# Side-chain swaps in a nanobody against a GIY-YIG domain-containing protein

The target was a GIY-YIG domain-containing protein, represented by a sequence that may cover just one domain. The site was a run of β-strands together with the neighboring helices, loops and both ends of the chain.

Target sequence: MNYVYILKCEDETLYTGWTNDLEKRFKAHKEGKGAKYTRGRGPLELVYFEEYEEKSLALKREYEIKKMKRADKLKLIEKKK

Starting nanobody (VHH) sequence: QLQLVESGGGLVQAGGSMRLSCAASGTITNYNVGWHRQAPGKQRELVARIRLDAPRYDDSVKGRFTISRDNTKNTVYLQMNSLKVEDTAVYYCAAYRYIYSGGGPVETYYWGQGTQVTVSS

Backbone model:
Amino acid sequence: MNYVYILKCEDETLYTGWTNDLEKRFKAHKEGKGAKYTRGRGPLELVYFEEYEEKSLALKREYEIKKMKRADKLKLIEKKK
Amino acid sequence: QLQLVESGGGLVQAGGSMRLSCAASGTITNYNVGWHRQAPGKQRELVARIRLDAPRYDDSVKGRFTISRDNTKNTVYLQMNSLKVEDTAVYYCAAYRYIYSGGGPVETYYWGQGTQVTVSS
Repeated sequence: MNYVYILKCEDETLYTGWTNDLEKRFKAHKEGKGAKYTRGRGPLELVYFEEYEEKSLALKREYEIKKMKRADKLKLIEKKK
Repeated sequence: QLQLVESGGGLVQAGGSMRLSCAASGTITNYNVGWHRQAPGKQRELVARIRLDAPRYDDSVKGRFTISRDNTKNTVYLQMNSLKVEDTAVYYCAAYRYIYSGGGPVETYYWGQGTQVTVSS
């Protein structure tokens, strides 16, 4: 299973990533081992994710989300589901 | 098929506390799990939900209710403190996820049968 996710940093910045193990990846981010961008920006909050059967679809979606304006990313996060 | 069973409801006085449990028949790690409530004559409303370690709350319960999960027991909890008469409702556990494939998204929803919470003045 492939995941595209958004983290919210303490400074309210949004980080978009991809992983095949969301729990492990989020734990690594919280421990400062996840990504260069998120180190020292804790506490981190996992605010959004999508699940994909195929890696290629997940990577395409990660790219699309990374290109979104902040307002559009916030709309994704605010969806009630 | 995932089955959800709520427990812990009952009668409590205003200002009191209660903990609801939602036991799942299988792994819930990749699910959004939430508590909804339906008061008499009202629509069912989301109270709290949790995705992995990320809880979210309706404004009406912030600071009073806490949602948590134990993945080793496939169980989600709702700790309800400082209860008010307006919290009286049937409380439902729901689990859901979307999985995207070449054929588009597949949405899966499961609902519990509900547990009554009655707060008396």

All structures and binding effects here were computed, and would need experiments to confirm them. Residues were numbered sequentially along each chain, without an antibody numbering scheme. Each variant was made from the best design so far, called the current lead, and compared with it.

1. The Y98T variant's predicted binding outperformed that of the starting design. In the binder's CDR3 loop, Tyr98 had rested against target Lys81, whereas the smaller threonine only grazed target Glu51. Binder Thr29 also lost its contact with target Glu23. These losses did not explain the gain, but the variant became the current lead.

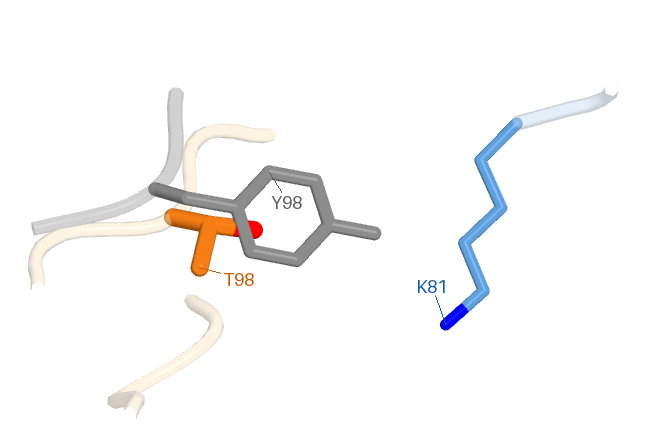
Y98T is shown near target Lys81, with the old side chain gray, the new one orange and target residues blue. The close-ups each come from a single predicted structure, whose polar contacts are dashed; the discussion ignores those that don't recur across predictions.

2. The R49S variant was predicted to associate with the target about as readily as the current lead. In CDR2, Arg49 had lain against target Lys80 and hydrogen-bonded to the backbone of target Lys81, while serine made no lasting contact. Those interactions apparently added little in this setting. The swap was not kept.

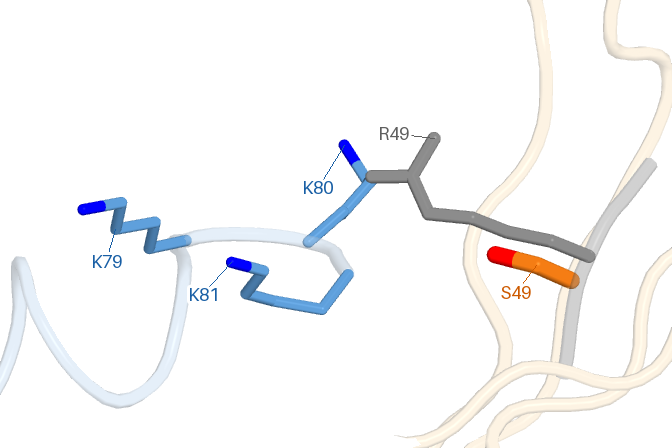
R49S is shown with target Lys79, Lys80 and Lys81.

3. Carrying R97Q and I99F, the binder was expected to attach far less firmly. In CDR3, Arg97 had formed a salt bridge with target Glu51, and Ile99 had packed against target Met1 and Glu53. The variant could not be placed reliably on the target. Either the lost charge or the bulkier ring might have been responsible, and both swaps were dropped.

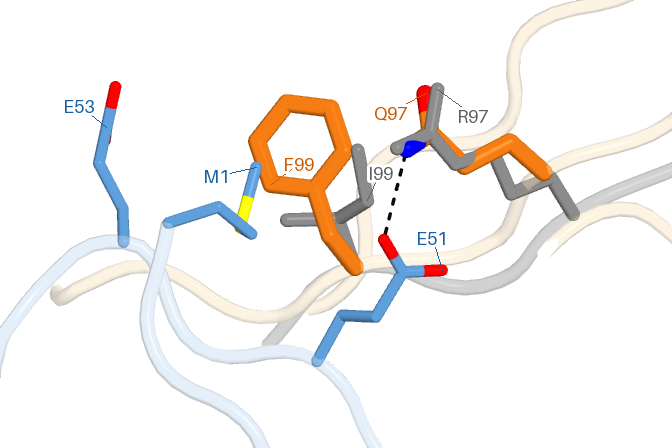
R97Q and I99F are shown with target Met1, Glu51 and Glu53.

4. For the S101D variant, predicted affinity fell sharply relative to the current lead. Ser101 in CDR3 had sat against target Glu53, and with aspartate there, no dependable bound arrangement emerged. Repulsion between neighboring carboxylates was a plausible cause. The lead kept its serine.

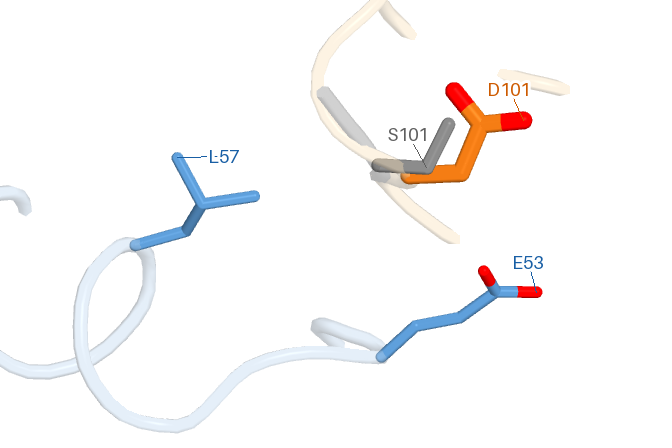
S101D is shown beside target Glu53 and Leu57.

5. The N30K swap left computed affinity essentially intact. In CDR1, Asn30 had hydrogen-bonded to target Tyr3 and touched target Phe49. Lysine gave up the hydrogen bond but lay against both rings, so packing by its long hydrocarbon stem may have made up the difference. The lead stayed as it was.

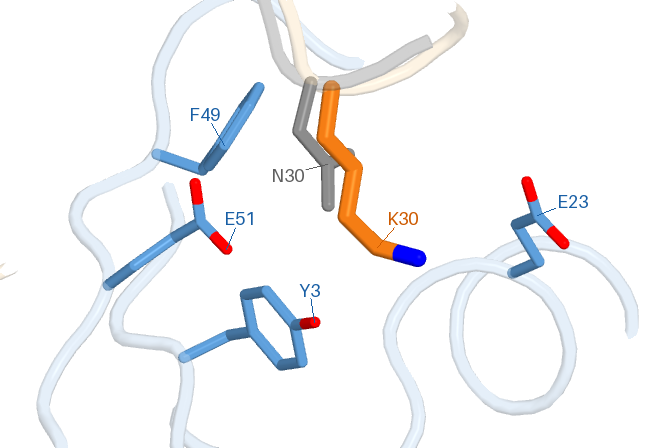
N30K is shown among target Tyr3, Glu23, Phe49 and Glu51.

6. With R49N and Y96E, modelled binding paralleled that of the current lead. Binder Asn49 only brushed target Lys81, giving up the arginine's packing and backbone hydrogen bond at the target's tail. In CDR3, Tyr96 had lacked a stable contact, and glutamate scarcely reached target Lys81. Neither position seemed to bear much load in this lead, and the pair was set aside.

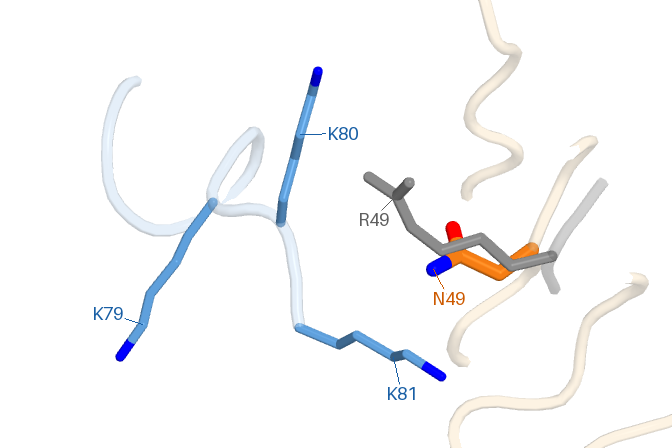
R49N is shown with target Lys79, Lys80 and Lys81.

7. The R97F variant was predicted to associate far less readily than the current lead. Phenylalanine could not replace the salt bridge from binder Arg97 to target Glu51, and no trustworthy complex was obtained. Because this swap stood alone, it tied the loss to position 97 and suggested that the charge pair was an anchor. Arginine was retained.

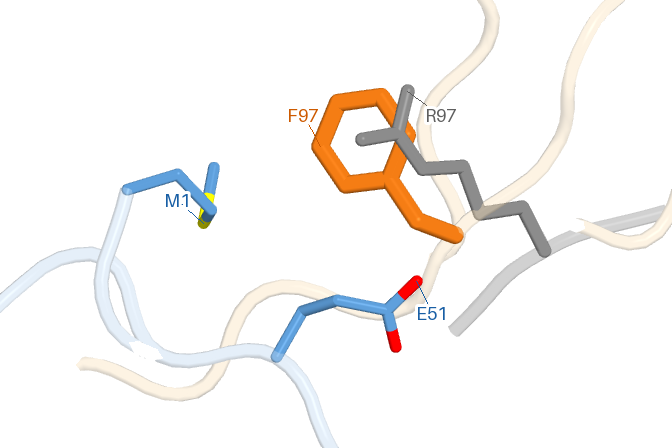
R97F is shown near target Met1 and Glu51.

8. Carrying Y96F, the binder was expected to attach with about equal firmness. The swap removed only the hydroxyl from this CDR3 ring, and neither tyrosine nor phenylalanine held a steady contact with the target. The hydroxyl thus appeared dispensable, and the lead was unchanged.

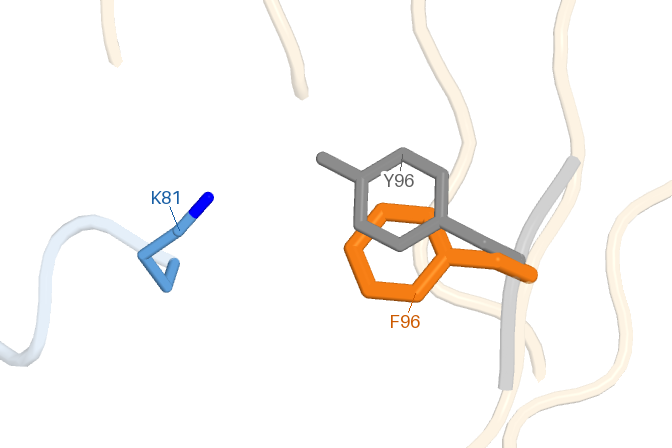
Y96F is shown with target Lys81.

9. For the S101I variant, predicted affinity stayed about level. Isoleucine leaned on target Glu53 as serine had, although binder Ile99 lost its contact with that glutamate. Since a larger, uncharged side chain was tolerated, the earlier trouble with aspartate probably came from charge more than size. The swap was not carried forward.

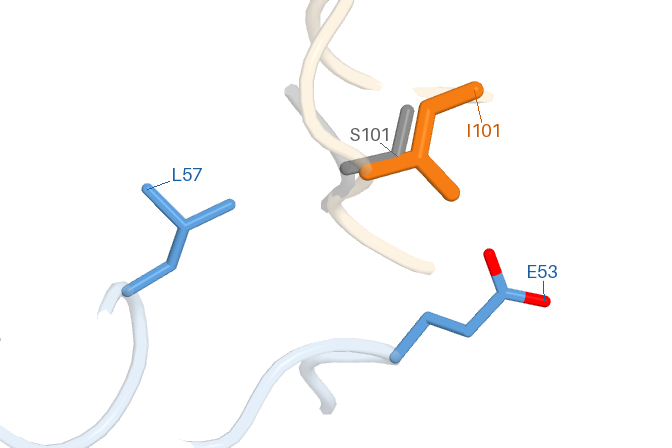
S101I is shown beside target Glu53 and Leu57.

10. The R51L swap compromised predicted affinity. In CDR2, Arg51 had packed against target Phe49 and hydrogen-bonded to its backbone, and leucine preserved only the packing. The binder shifted: its Leu52 left target Tyr48 and Phe49 and met target Leu22, while its Asn30 also lost target Phe49. A new salt bridge from binder Asp53 to target Lys30 evidently did not compensate. The arginine, which probably helped position the loop, was kept.

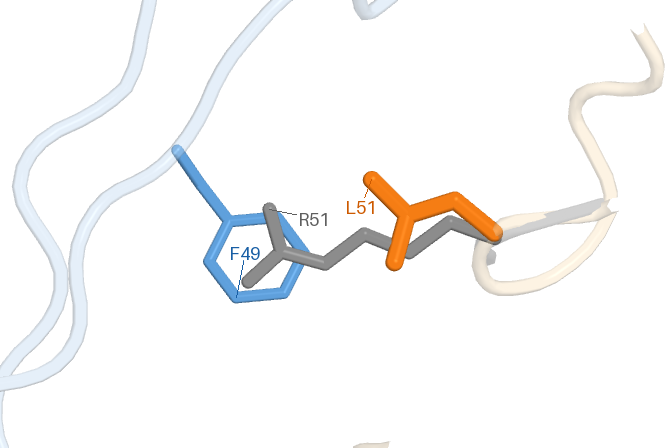
R51L is shown at target Phe49, with the old binder laid onto the new pose.

11. With R56N and Y96D, computed binding roughly matched that of the current lead. Arg56 in CDR2 had packed and formed a salt bridge with target Glu78, whereas asparagine settled against target Lys81. Binder position 96 had no lasting contact before or after. This salt bridge seemed more expendable than the one made by binder Arg97. Neither swap was adopted.

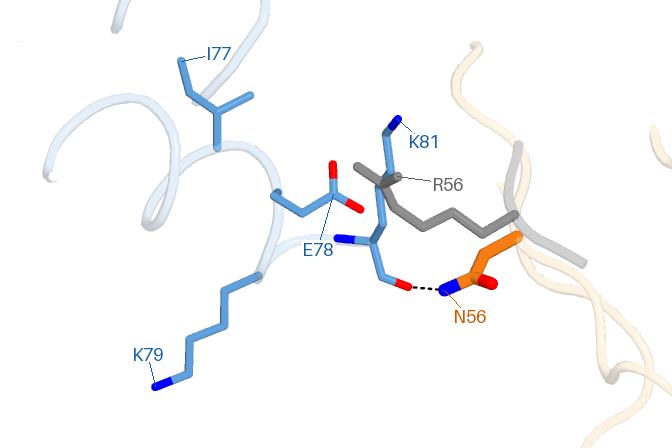
R56N is shown with target Ile77, Glu78, Lys79 and Lys81.

12. The variant with G102L and Y109Q was predicted to associate more readily than the current lead. In CDR3, Gly102 had hardly reached target Leu57, but leucine packed against both that residue and target Glu54. Binder position 109 made no stable contact in either form. Added hydrophobic packing was the likelier explanation, though the swaps were never tested separately. Both entered the new lead.

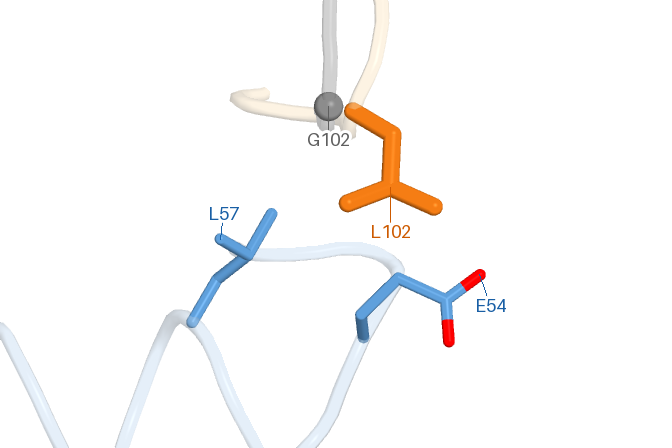
G102L is shown with target Glu54 and Leu57.

13. Carrying R49V and R51V, the binder was expected to attach far less firmly. In this lead, both arginines had hydrogen-bonded to the backbone of target Ile77 and Lys79, which valine side chains could not do. Binder Val49 also lost the packing on target Lys80, and Val51 kept target Phe49 but lost Tyr48. In CDR1, Thr29 gained target Glu23, Asn32 gained packing on target Lys81, and Asn30 traded packing on target Phe49 for Tyr3. The missing hydrogen bonds probably mattered, but each swap's share was unresolved. Both were discarded.

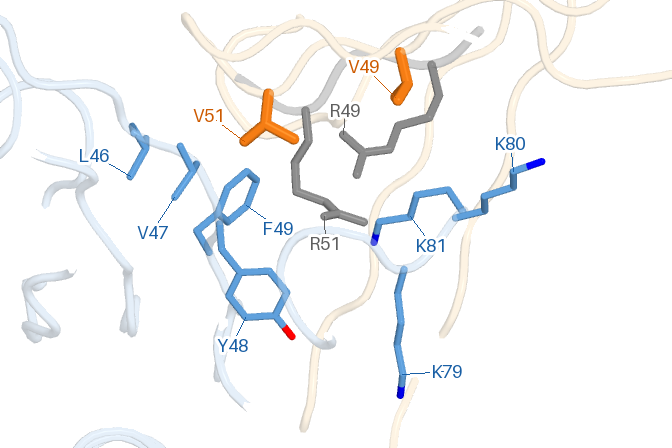
R49V and R51V are shown with target Leu46 through Phe49 and Lys79 through Lys81.

14. For the N30D variant, modelled affinity fell steeply. Binder Asn30 had hydrogen-bonded to target Tyr3 and packed against target Phe49 and Glu51. Aspartate only skimmed Tyr3 and Glu51, the binder moved, and its Arg49 stopped packing against target Lys80. Aspartate is close to asparagine in size, and lysine had been tolerated here, so repulsion from target Glu51 was a reasonable inference. Asparagine stayed.

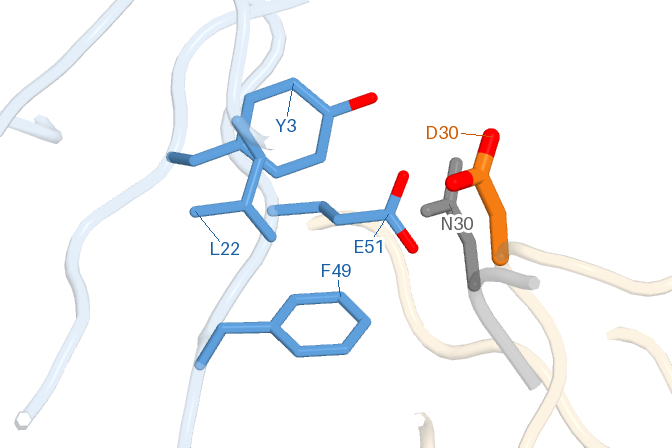
N30D is shown among target Tyr3, Leu22, Phe49 and Glu51.

15. The Y100G swap severely compromised predicted affinity. Tyr100 in CDR3 had paired its backbone with those of target Glu51 and Glu53 while resting against target Tyr52. The variant had no convincing placement on the target. Glycine can form the same backbone bonds in principle, so the loss probably reflected the missing ring, a more flexible loop, or both. Tyrosine was retained.

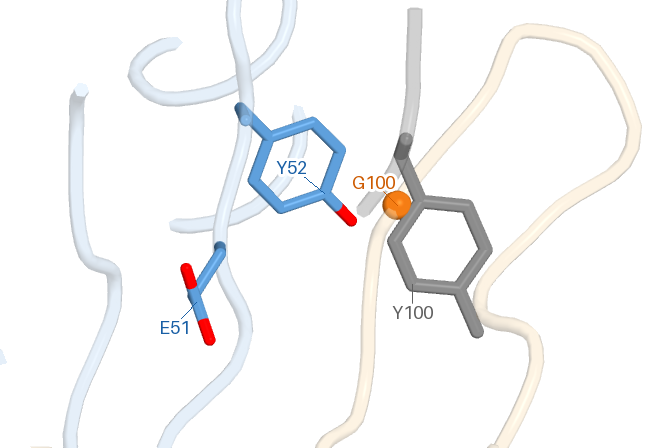
Y100G is shown beside target Glu51 and Tyr52.

16. The N32V variant's predicted binding outperformed that of the current lead. In CDR1, Asn32 had hydrogen-bonded to the backbone of target Lys80, and valine instead packed against target Lys81. Further packing appeared between binder Thr29 and target Phe26, binder Asn30 and target Tyr3, and binder Tyr96 and target Lys81. A compact nonpolar group may have suited the lysine's hydrocarbon stem and helped nearby residues settle. This variant became the lead.

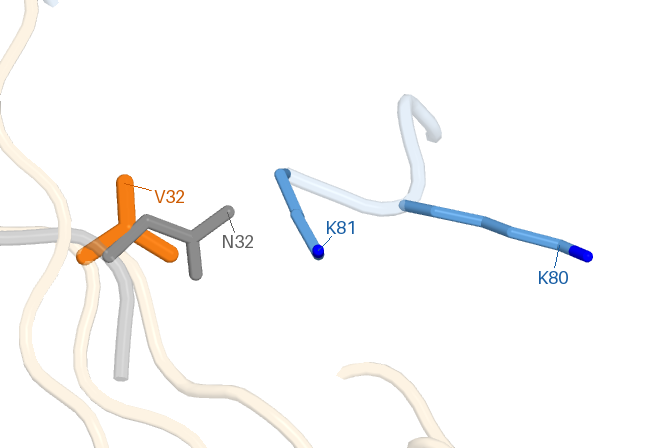
N32V is shown with target Lys80 and Lys81.

17. The variant with A54F and T98K was predicted to associate about as readily as the current lead. In CDR2, Ala54 had touched target Val47, and phenylalanine extended that contact to target Ile77 and Glu78. Binder Lys98, like threonine, only grazed target Glu51. The broader packing brought no net gain, for reasons the contacts did not reveal, and the pair was not kept.

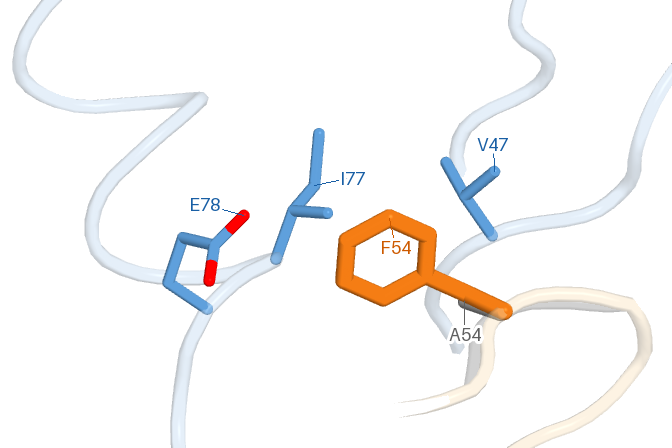
A54F is shown with target Val47, Ile77 and Glu78.

18. Carrying Y96E, the binder was expected to attach less firmly. Binder Tyr96 had packed against target Lys81 in this lead, and glutamate made no steady contact despite its complementary charge. Binder Val32 also lost target Lys81, and binder Arg56 lost its packing on target Lys80. Acidic residues at position 96 had been tolerated in earlier paired swaps, when the tyrosine had no stable partner, so the ring seemed to matter once it had joined the interface. The lead was unchanged.

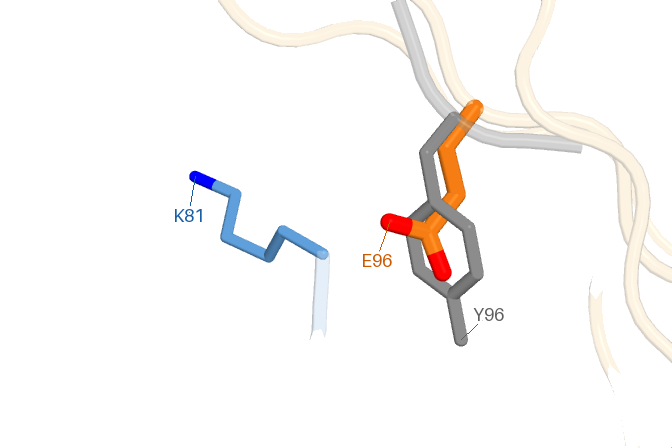
Y96E is shown near target Lys81.

The best design overall was variant 16, which carried Y98T, G102L, Y109Q and N32V. Its predicted binding was far better than that of the starting nanobody, and its interface was modelled with confidence.

Final sequence: QLQLVESGGGLVQAGGSMRLSCAASGTITNYVVGWHRQAPGKQRELVARIRLDAPRYDDSVKGRFTISRDNTKNTVYLQMNSLKVEDTAVYYCAAYRTIYSLGGPVETQYWGQGTQVTVSS

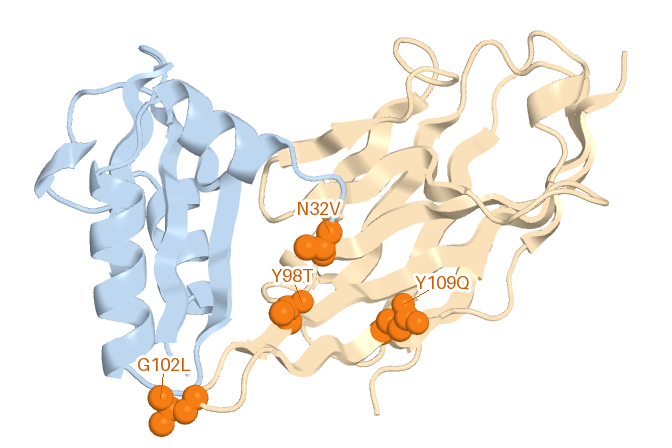
The whole final complex is shown with the target pale blue, the binder pale orange and the side chains that differ from the start as orange spheres.

Against this target, the predictions favored a CDR3 with arginine at position 97 to pair with target Glu51, and tyrosine at 100 to rest on target Tyr52 while its backbone bonded to the target's. They also favored leucine at binder position 102, against target Glu54 and Leu57, although it was only tested together with Y109Q. Threonine was preferred to tyrosine at binder position 98, without a clear structural reason.

In the other loops, the predictions favored binder Arg51, which could both pack against target Tyr48 and Phe49 and donate hydrogen bonds to the target's backbone. Beside it in the final model, binder Leu52 lay on a hydrophobic patch of target Phe26, Leu46, Tyr48 and Phe49, and binder Asp53 paired with target Lys30, though neither was varied. Target Lys81 was best met by packing from binder Val32 and Tyr96. Binder positions 49, 54 and 56 tolerated some swaps, but that tolerance may have depended on the lead in which they were tried.

The predictions disfavored aspartate at binder positions 30 and 101, next to the target's glutamates, where asparagine or lysine at 30 and serine or isoleucine at 101 were acceptable. They also argued against replacing binder Arg51 or Arg97 with hydrophobic residues, stripping the ring from binder Tyr100, or putting glutamate in place of binder Tyr96 once Val32 was present.